# Mutating a nanobody against a Parabacteroides DUF3168 protein

The target is a DUF3168 domain-containing protein from Parabacteroides, and the sequence used may be just one of its domains.

Target sequence: MADQFDIVDIVFDAVEPASTGFILYKDRSADGETKNHITVRMLPLNETEVVNKGTVNINVFVKNQSNGMPDRQLMKGTVRNIKSALRNIKHPFGMYWKSRIVWSESLGEAKEGFDCTNIRFEVITEID

The binder is a 112-residue nanobody. Numbering runs sequentially along each chain and follows no antibody scheme.

Starting nanobody: EVQLVESGGGLVQAGGSLRLSCVASGIDANNVWPAWYRQPPGNERDWVATIYRDRIKYADSVKGRFTVSRDNAKNTLYLQMNSLEPEDTATYYCWDWRRNIWGQGTLVTVSS

The site on the target has a helical part (Asp6, Asp9, Ile10, Asp13, Ala14 and Pro17) and a loop running from Lys90 through His91, Pro92, Phe93 and Gly94 to Met95. Nothing here is measured at the bench: every structure and every effect comes from computation. Each variant is made from, and compared with, the baseline, meaning the best design so far.

## Glutamate in place of Arg53

The binder's Arg53, in CDR2, forms salt bridges with the target's Asp9 and Asp13 and lies near the like charge of its Lys26. Glutamate here is predicted to weaken binding sharply.

No reliable pose emerges. Reversing the charge probably turns attraction to the aspartates into repulsion, which this particular design cannot absorb. The baseline stays.

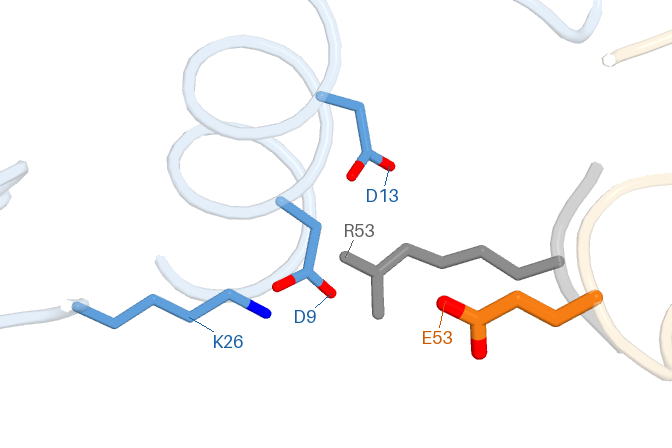
Glutamate in place of Arg53 near the target's Asp9, Asp13 and Lys26, with the old side chain gray, the new one orange and target residues blue. Throughout, dashed lines are the polar contacts of just the one model drawn; only those that persist from model to model count as bonds in the text.

## Tryptophan in place of Thr50 and Lys57, methionine in place of Trp97

In CDR2, Thr50 hydrogen-bonds to the backbone of the target's Pro92 and packs against Pro92 and Phe93, while Lys57 touches the target's Phe93 and pairs with its Asp128. Trp97, in CDR3, lies against the target's Ile10, Asp13 and Pro92 and hydrogen-bonds to its Lys90 backbone. The trio is expected to be highly detrimental to binding.

The complex cannot be modelled with confidence. Crowding at the target's loop and the loss of Trp97's ring are both plausible causes, but they cannot be separated. None of the mutations is kept.

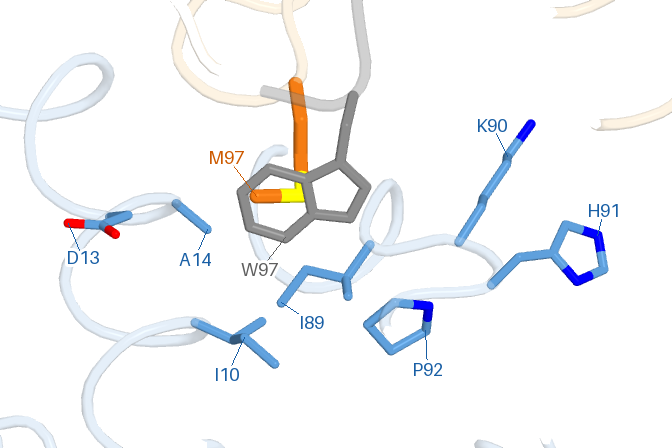
Methionine in place of Trp97, shown with target residues including Ile10, Asp13, Lys90 and Pro92.

## Leucine in place of Asn31, phenylalanine in place of Tyr52, isoleucine in place of Lys57

Asn31, in CDR1, has no steady contact with the target. Tyr52, in CDR2, packs on the target's Ile10, Asp13, Pro92 and Phe93 and hydrogen-bonds to Asp13 and the backbone of Asp9 and Ile10. Lys57 meets the target's Phe93 and Asp128. These mutations yield a binder predicted to grip the target more firmly.

Leu31 also makes no steady contact. Phe52 gives up the hydrogen bonds and rests on the target's Asp6, Ile10, Pro92 and Phe93, while Ile57 keeps only Phe93. The binder's Trp33 gains the target's Ile10 and Pro92, its Trp97 trades Ile10 for Ala14, its Arg55 leaves Phe93, and its Arg98 loses a salt bridge to Glu16. Nonpolar side chains may suit this largely nonpolar patch, though no single mutation can take the credit. All three enter the baseline.

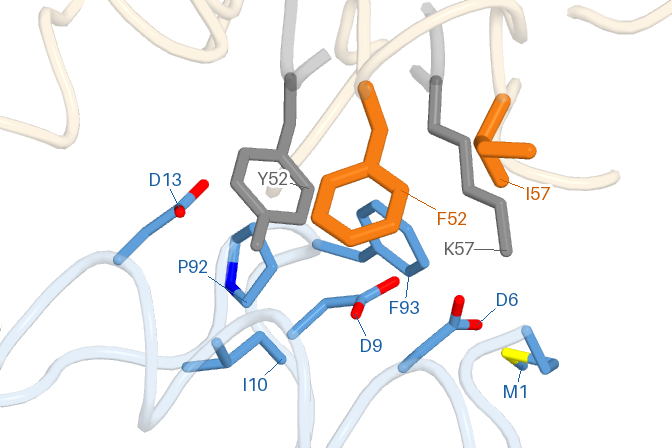
Phenylalanine in place of Tyr52 and isoleucine in place of Lys57, with target residues including Asp6, Ile10, Pro92 and Phe93.

## Phenylalanine in place of Trp97

Trp97 now packs on the target's Asp13, Ala14 and Pro92 and still bonds to its Lys90 backbone. Predicted binding with phenylalanine worsens greatly.

Phe97 keeps the helix contacts but loses those to the loop. The binder's Arg98 loses its bond to the target's Asp13 backbone, and its Asn100 leaves Lys90, although Trp33 gains a bond to Asp13. The smaller ring lacks tryptophan's NH donor and probably cannot link helix and loop. Trp97 stays.

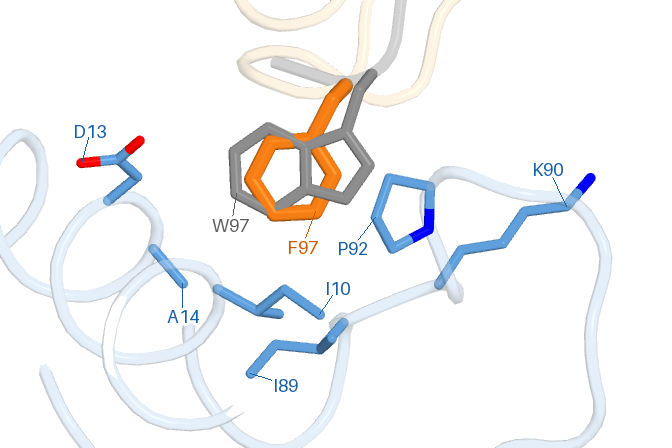
Phenylalanine in place of Trp97, with target residues including Asp13, Ala14, Lys90 and Pro92.

## Glycine in place of Phe52

Phe52 rests on the target's Asp6, Ile10, Pro92 and Phe93. Glycine leaves modelled binding about unchanged.

Gly52 has no steady contact, and the binder's Arg53 loses its salt bridge to the target's Asp9. However, the binder's Trp33 now reaches the target's Asp6 and Asp9, and its Val32 reaches Asp13. CDR1 seems to compensate for the missing ring, so a long contact list need not make a residue essential. The baseline keeps Phe52.

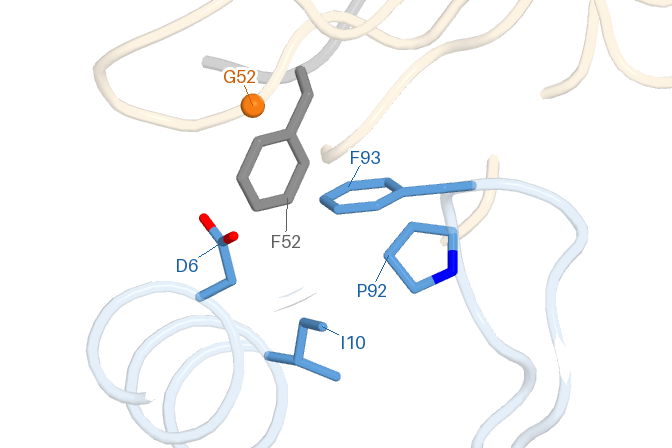
Glycine in place of Phe52, with the target's Asp6, Ile10, Pro92 and Phe93.

## Glutamine in place of Arg53, phenylalanine in place of Trp97, valine in place of Arg98

Arg53 pairs with the target's Asp9 and Asp13, and Trp97 spans its helix and loop. Arg98, in CDR3, bonds to the target's Asp13 backbone and packs on its Pro17. The combination is likely to be very detrimental to binding relative to the baseline.

There is no dependable pose. Phe97 is already costly alone and could account for much of the loss, leaving the share of the other mutations unknown. All are dropped.

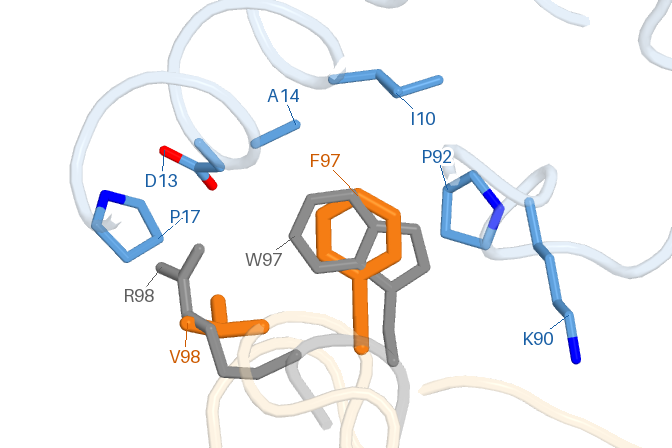
Phenylalanine in place of Trp97 and valine in place of Arg98, with target residues including Asp13, Pro17, Lys90 and Pro92.

## Valine in place of Thr50

Thr50 sits against the target's Pro92 and Phe93 and bonds to the Pro92 backbone. Valine yields a binder expected to grip the target far less firmly.

The pose becomes uncertain. Valine has nearly threonine's shape, with a methyl replacing the hydroxyl, so the lost hydrogen bond is the likeliest cause. Thr50 stays.

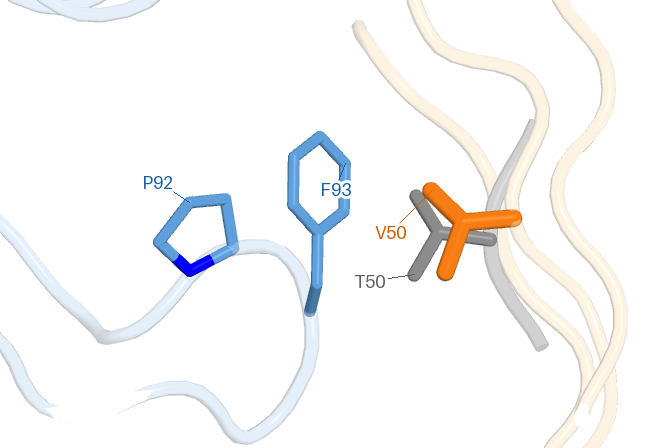
Valine in place of Thr50, beside the target's Pro92 and Phe93.

## Isoleucine in place of Thr50, glycine in place of Arg55, threonine in place of Asn100

Thr50 bonds to the target's Pro92 backbone, Arg55 in CDR2 forms a salt bridge with its Asp6, and Asn100 in CDR3 packs on its Lys90. Computed binding with these mutations worsens markedly.

No trustworthy placement is found. Isoleucine lacks a hydroxyl, as valine does, which may be enough, though the other mutations could contribute. The baseline is unchanged.

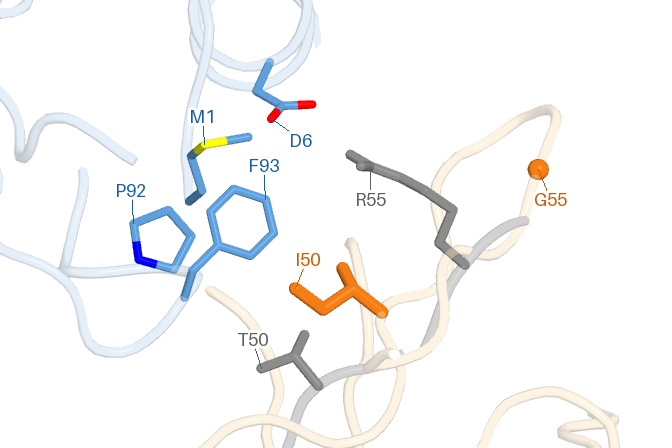
Isoleucine in place of Thr50 and glycine in place of Arg55, with the target's Met1, Asp6, Pro92 and Phe93.

## Leucine in place of Arg55

Arg55 contacts the target through its salt bridge with Asp6. Leucine is predicted to weaken binding substantially.

Leu55 touches the target's Gln4 instead, and the binder's Arg98 loses its bond to the Asp13 backbone. Nonpolar packing appears to be a poor substitute for a charge pair at this acidic end of the helix. Arg55 is retained.

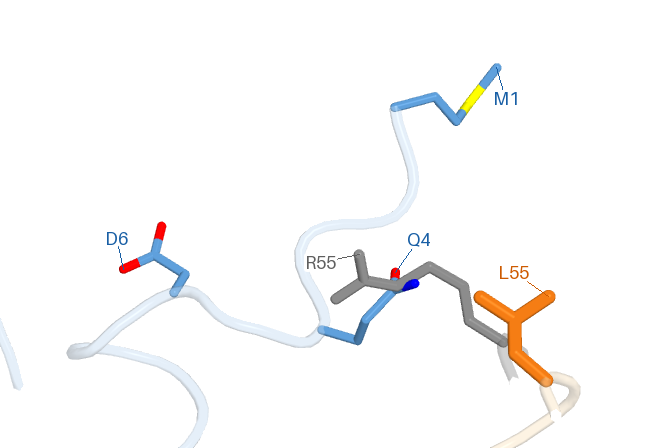
Leucine in place of Arg55, with the target's Met1, Gln4 and Asp6.

## Asparagine in place of Asp28, threonine in place of Ile56, tyrosine in place of Arg98

Neither Asp28 in CDR1 nor Ile56 in CDR2 steadily touches the target, while Arg98 engages the target's Asp13 backbone and Pro17. The set is expected to be strongly detrimental to binding.

Asn28 and Thr56 make no steady contact either. Tyr98 keeps the target's Pro17 but loses the hydrogen bond. That loss, along with the positive charge near an acidic helix, may explain the result, but indirect effects of the other mutations remain possible. None is carried forward.

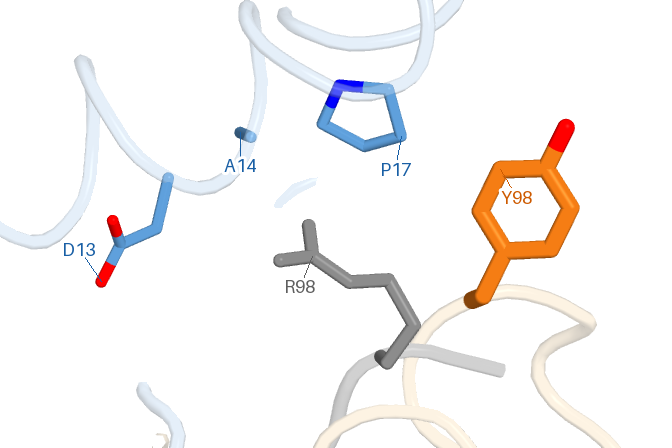
Tyrosine in place of Arg98, with the target's Asp13, Ala14 and Pro17.

## Leucine in place of Asn100

Asn100 packs on the target's Lys90. Leucine yields a binder predicted to grip the target much less firmly.

The complex has no convincing pose. Leucine is similar in size but cannot hydrogen-bond through its side chain, which hints that the position needs polarity. The modest original contact does not explain so large an effect. Asn100 stays.

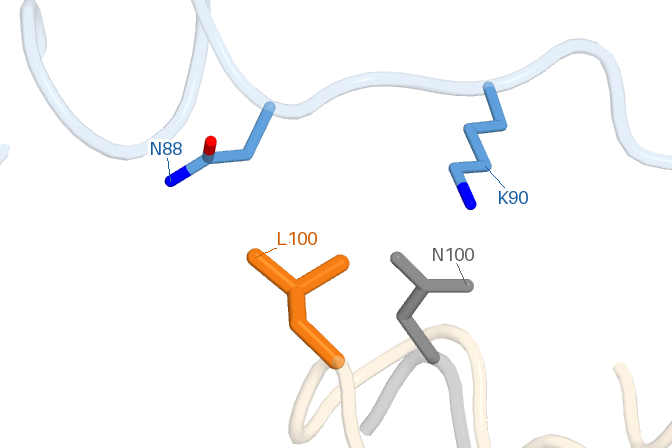
Leucine in place of Asn100, near the target's Asn88 and Lys90.

## Histidine in place of Asn100

The starting point is again Asn100 against the target's Lys90. Predicted binding with histidine holds about level.

His100 keeps that contact and bonds to the backbone of the target's Asn88, while the binder's Thr50 loses its packing on Pro92. A compact, polar, mostly neutral side chain seems able to stand in for asparagine. With no clear gain, the baseline keeps Asn100.

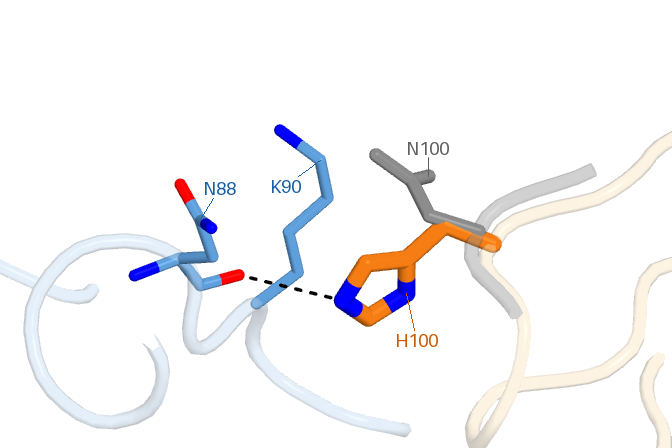
Histidine in place of Asn100, near the target's Asn88 and Lys90.

## Arginine in place of Asn100

This variant also changes the binder residue resting on the target's Lys90. Arginine is computed to weaken binding severely.

No pose is well supported. A long, positive side chain may clash with or repel the lysine, so polarity alone seems insufficient. The mutation is discarded.

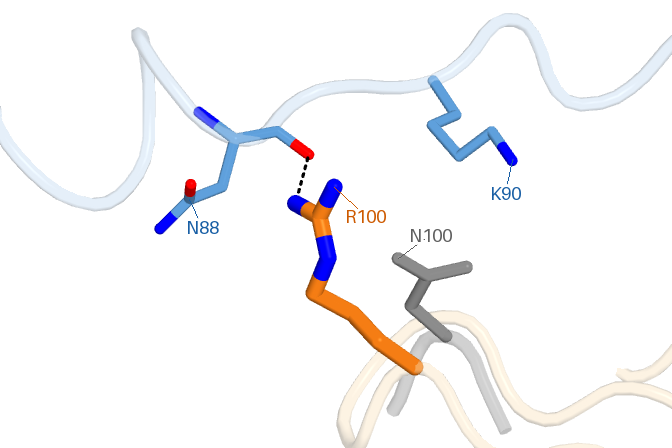
Arginine in place of Asn100, near the target's Asn88 and Lys90.

## Phenylalanine in place of Trp33

Trp33, in CDR1, lies against the target's Ile10, Asp13 and Pro92. Phenylalanine is likely to be very detrimental to binding relative to the baseline.

Phe33 touches the same residues, and the binder's Phe52 gains the target's Asp9. However, the binder's Arg98 loses both the Asp13 backbone and Pro17. The smaller ring may seat the nanobody differently, at the expense of CDR3. Trp33 stays.

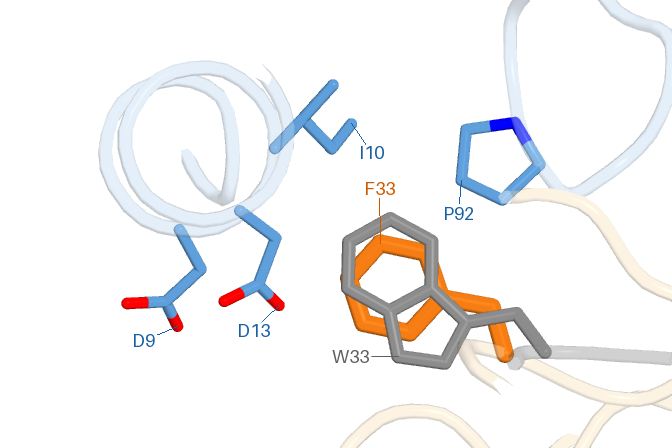
Phenylalanine in place of Trp33, with the target's Asp9, Ile10, Asp13 and Pro92.

## Histidine in place of Val32

Val32, in CDR1, has no steady contact with the target. Histidine yields a binder expected to grip the target more firmly.

His32 hydrogen-bonds to the target's Asp13, while the binder's Arg53 loses its salt bridge to that residue. The imidazole probably gives the carboxylate a well-placed donor that valine cannot supply. His32 joins the baseline.

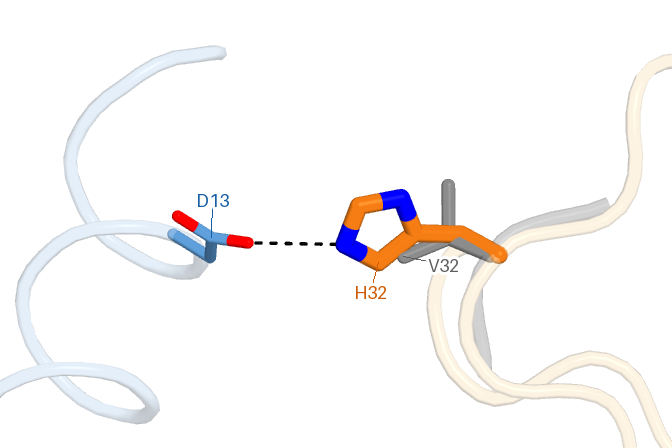
Histidine in place of Val32, beside the target's Asp13.

## Glutamate in place of Arg53, alongside His32

Arg53 now packs on and pairs with the target's Asp9, and still lies near its Lys26. Modelled binding with glutamate improves.

Glu53 sits close to the like charges of the target's Asp9 and Asp13, so its contacts do not explain the gain. Removing a positive charge near the target's Lys26 may help. The same mutation is very costly in the starting design, and His32 taking over Asp13 might make arginine dispensable, although positions 31, 52 and 57 have also changed since then. Glu53 enters the baseline.

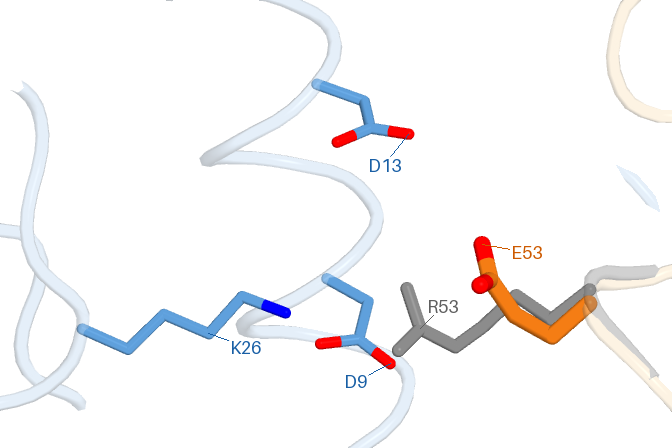
Glutamate in place of Arg53, with the target's Asp9, Asp13 and Lys26.

## Asparagine in place of His32

His32 hydrogen-bonds to the target's Asp13. Asparagine is predicted to weaken binding.

Asn32 only grazes that aspartate. The binder's Arg98 gains a salt bridge to the target's Asp13 but leaves Pro17, and its Trp95 loses contact with Pro92. Asparagine can donate hydrogen bonds, but it probably lacks the reach or geometry needed here. His32 stays.

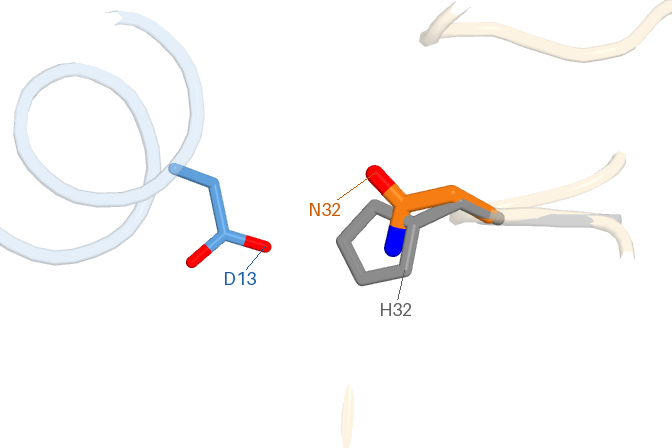
Asparagine in place of His32, beside the target's Asp13.

## Aspartate in place of Trp33, phenylalanine in place of Thr50, lysine in place of Arg98

Trp33 covers the target's Ile10, Asp13 and Pro92, Thr50 bonds to its Pro92 backbone, and Arg98 holds its Asp13 backbone and Pro17. Together the mutations are expected to be highly detrimental to binding.

The binder cannot be placed with confidence. Asp33 brings negative charge toward an acidic helix, and Phe50 swaps a hydroxyl for bulk. Both positions have proved sensitive alone, while the effect of Lys98 is unresolved. The baseline stands.

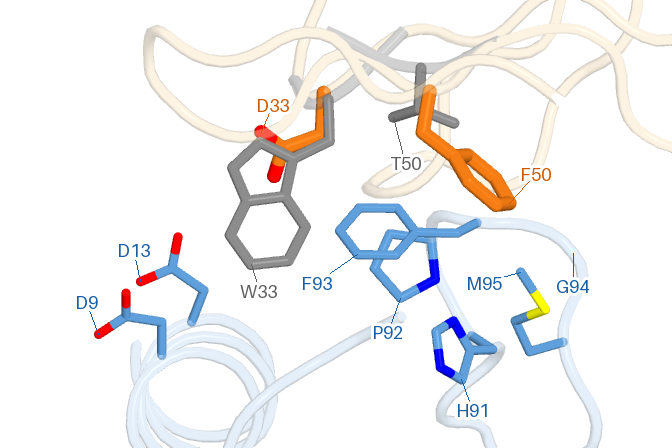
Aspartate in place of Trp33 and phenylalanine in place of Thr50, laid onto the baseline's pose, with target residues including Asp13, Pro92 and Phe93.

## The best design and what the target wants

The best design carries Leu31, His32, Phe52, Glu53 and Ile57. It has a confidently modelled interface and is predicted to bind far better than the starting nanobody.

Final nanobody: EVQLVESGGGLVQAGGSLRLSCVASGIDANLHWPAWYRQPPGNERDWVATIFEDRIIYADSVKGRFTVSRDNAKNTLYLQMNSLEPEDTATYYCWDWRRNIWGQGTLVTVSS

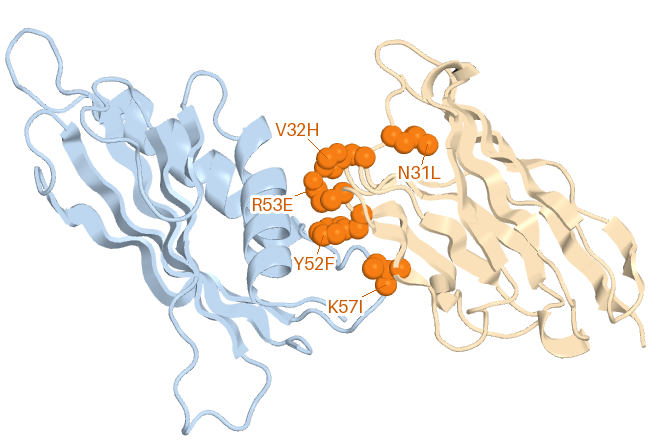
The whole final complex, with the target pale blue, the binder pale orange and side chains that differ from the start as orange spheres.

The predictions favor tryptophan at binder positions 33 and 97, each spanning the target's helix and its Pro92, and even phenylalanine is a poor replacement. Along the target's loop, they favor a small hydroxyl-bearing residue at binder position 50 for the Pro92 backbone, and a compact polar one, asparagine or histidine, at position 100 beside Lys90. The binder's Trp47, Ile57 and Trp95 add packing along this loop, though none is tested alone.

Along the target's acidic helix, the predictions favor the binder's His32 for Asp13 and Arg55 for Asp6. Arg98 looks worth keeping for the Asp13 backbone and Pro17, although it is only mutated in combination. Binder position 52 tolerates both phenylalanine and glycine. Position 53 depends on its surroundings, with glutamate favored only in the later design.

The mutations to avoid, by these predictions, are those that shrink either central tryptophan, remove Thr50's hydroxyl or Arg55's charge, or put leucine or arginine at binder position 100.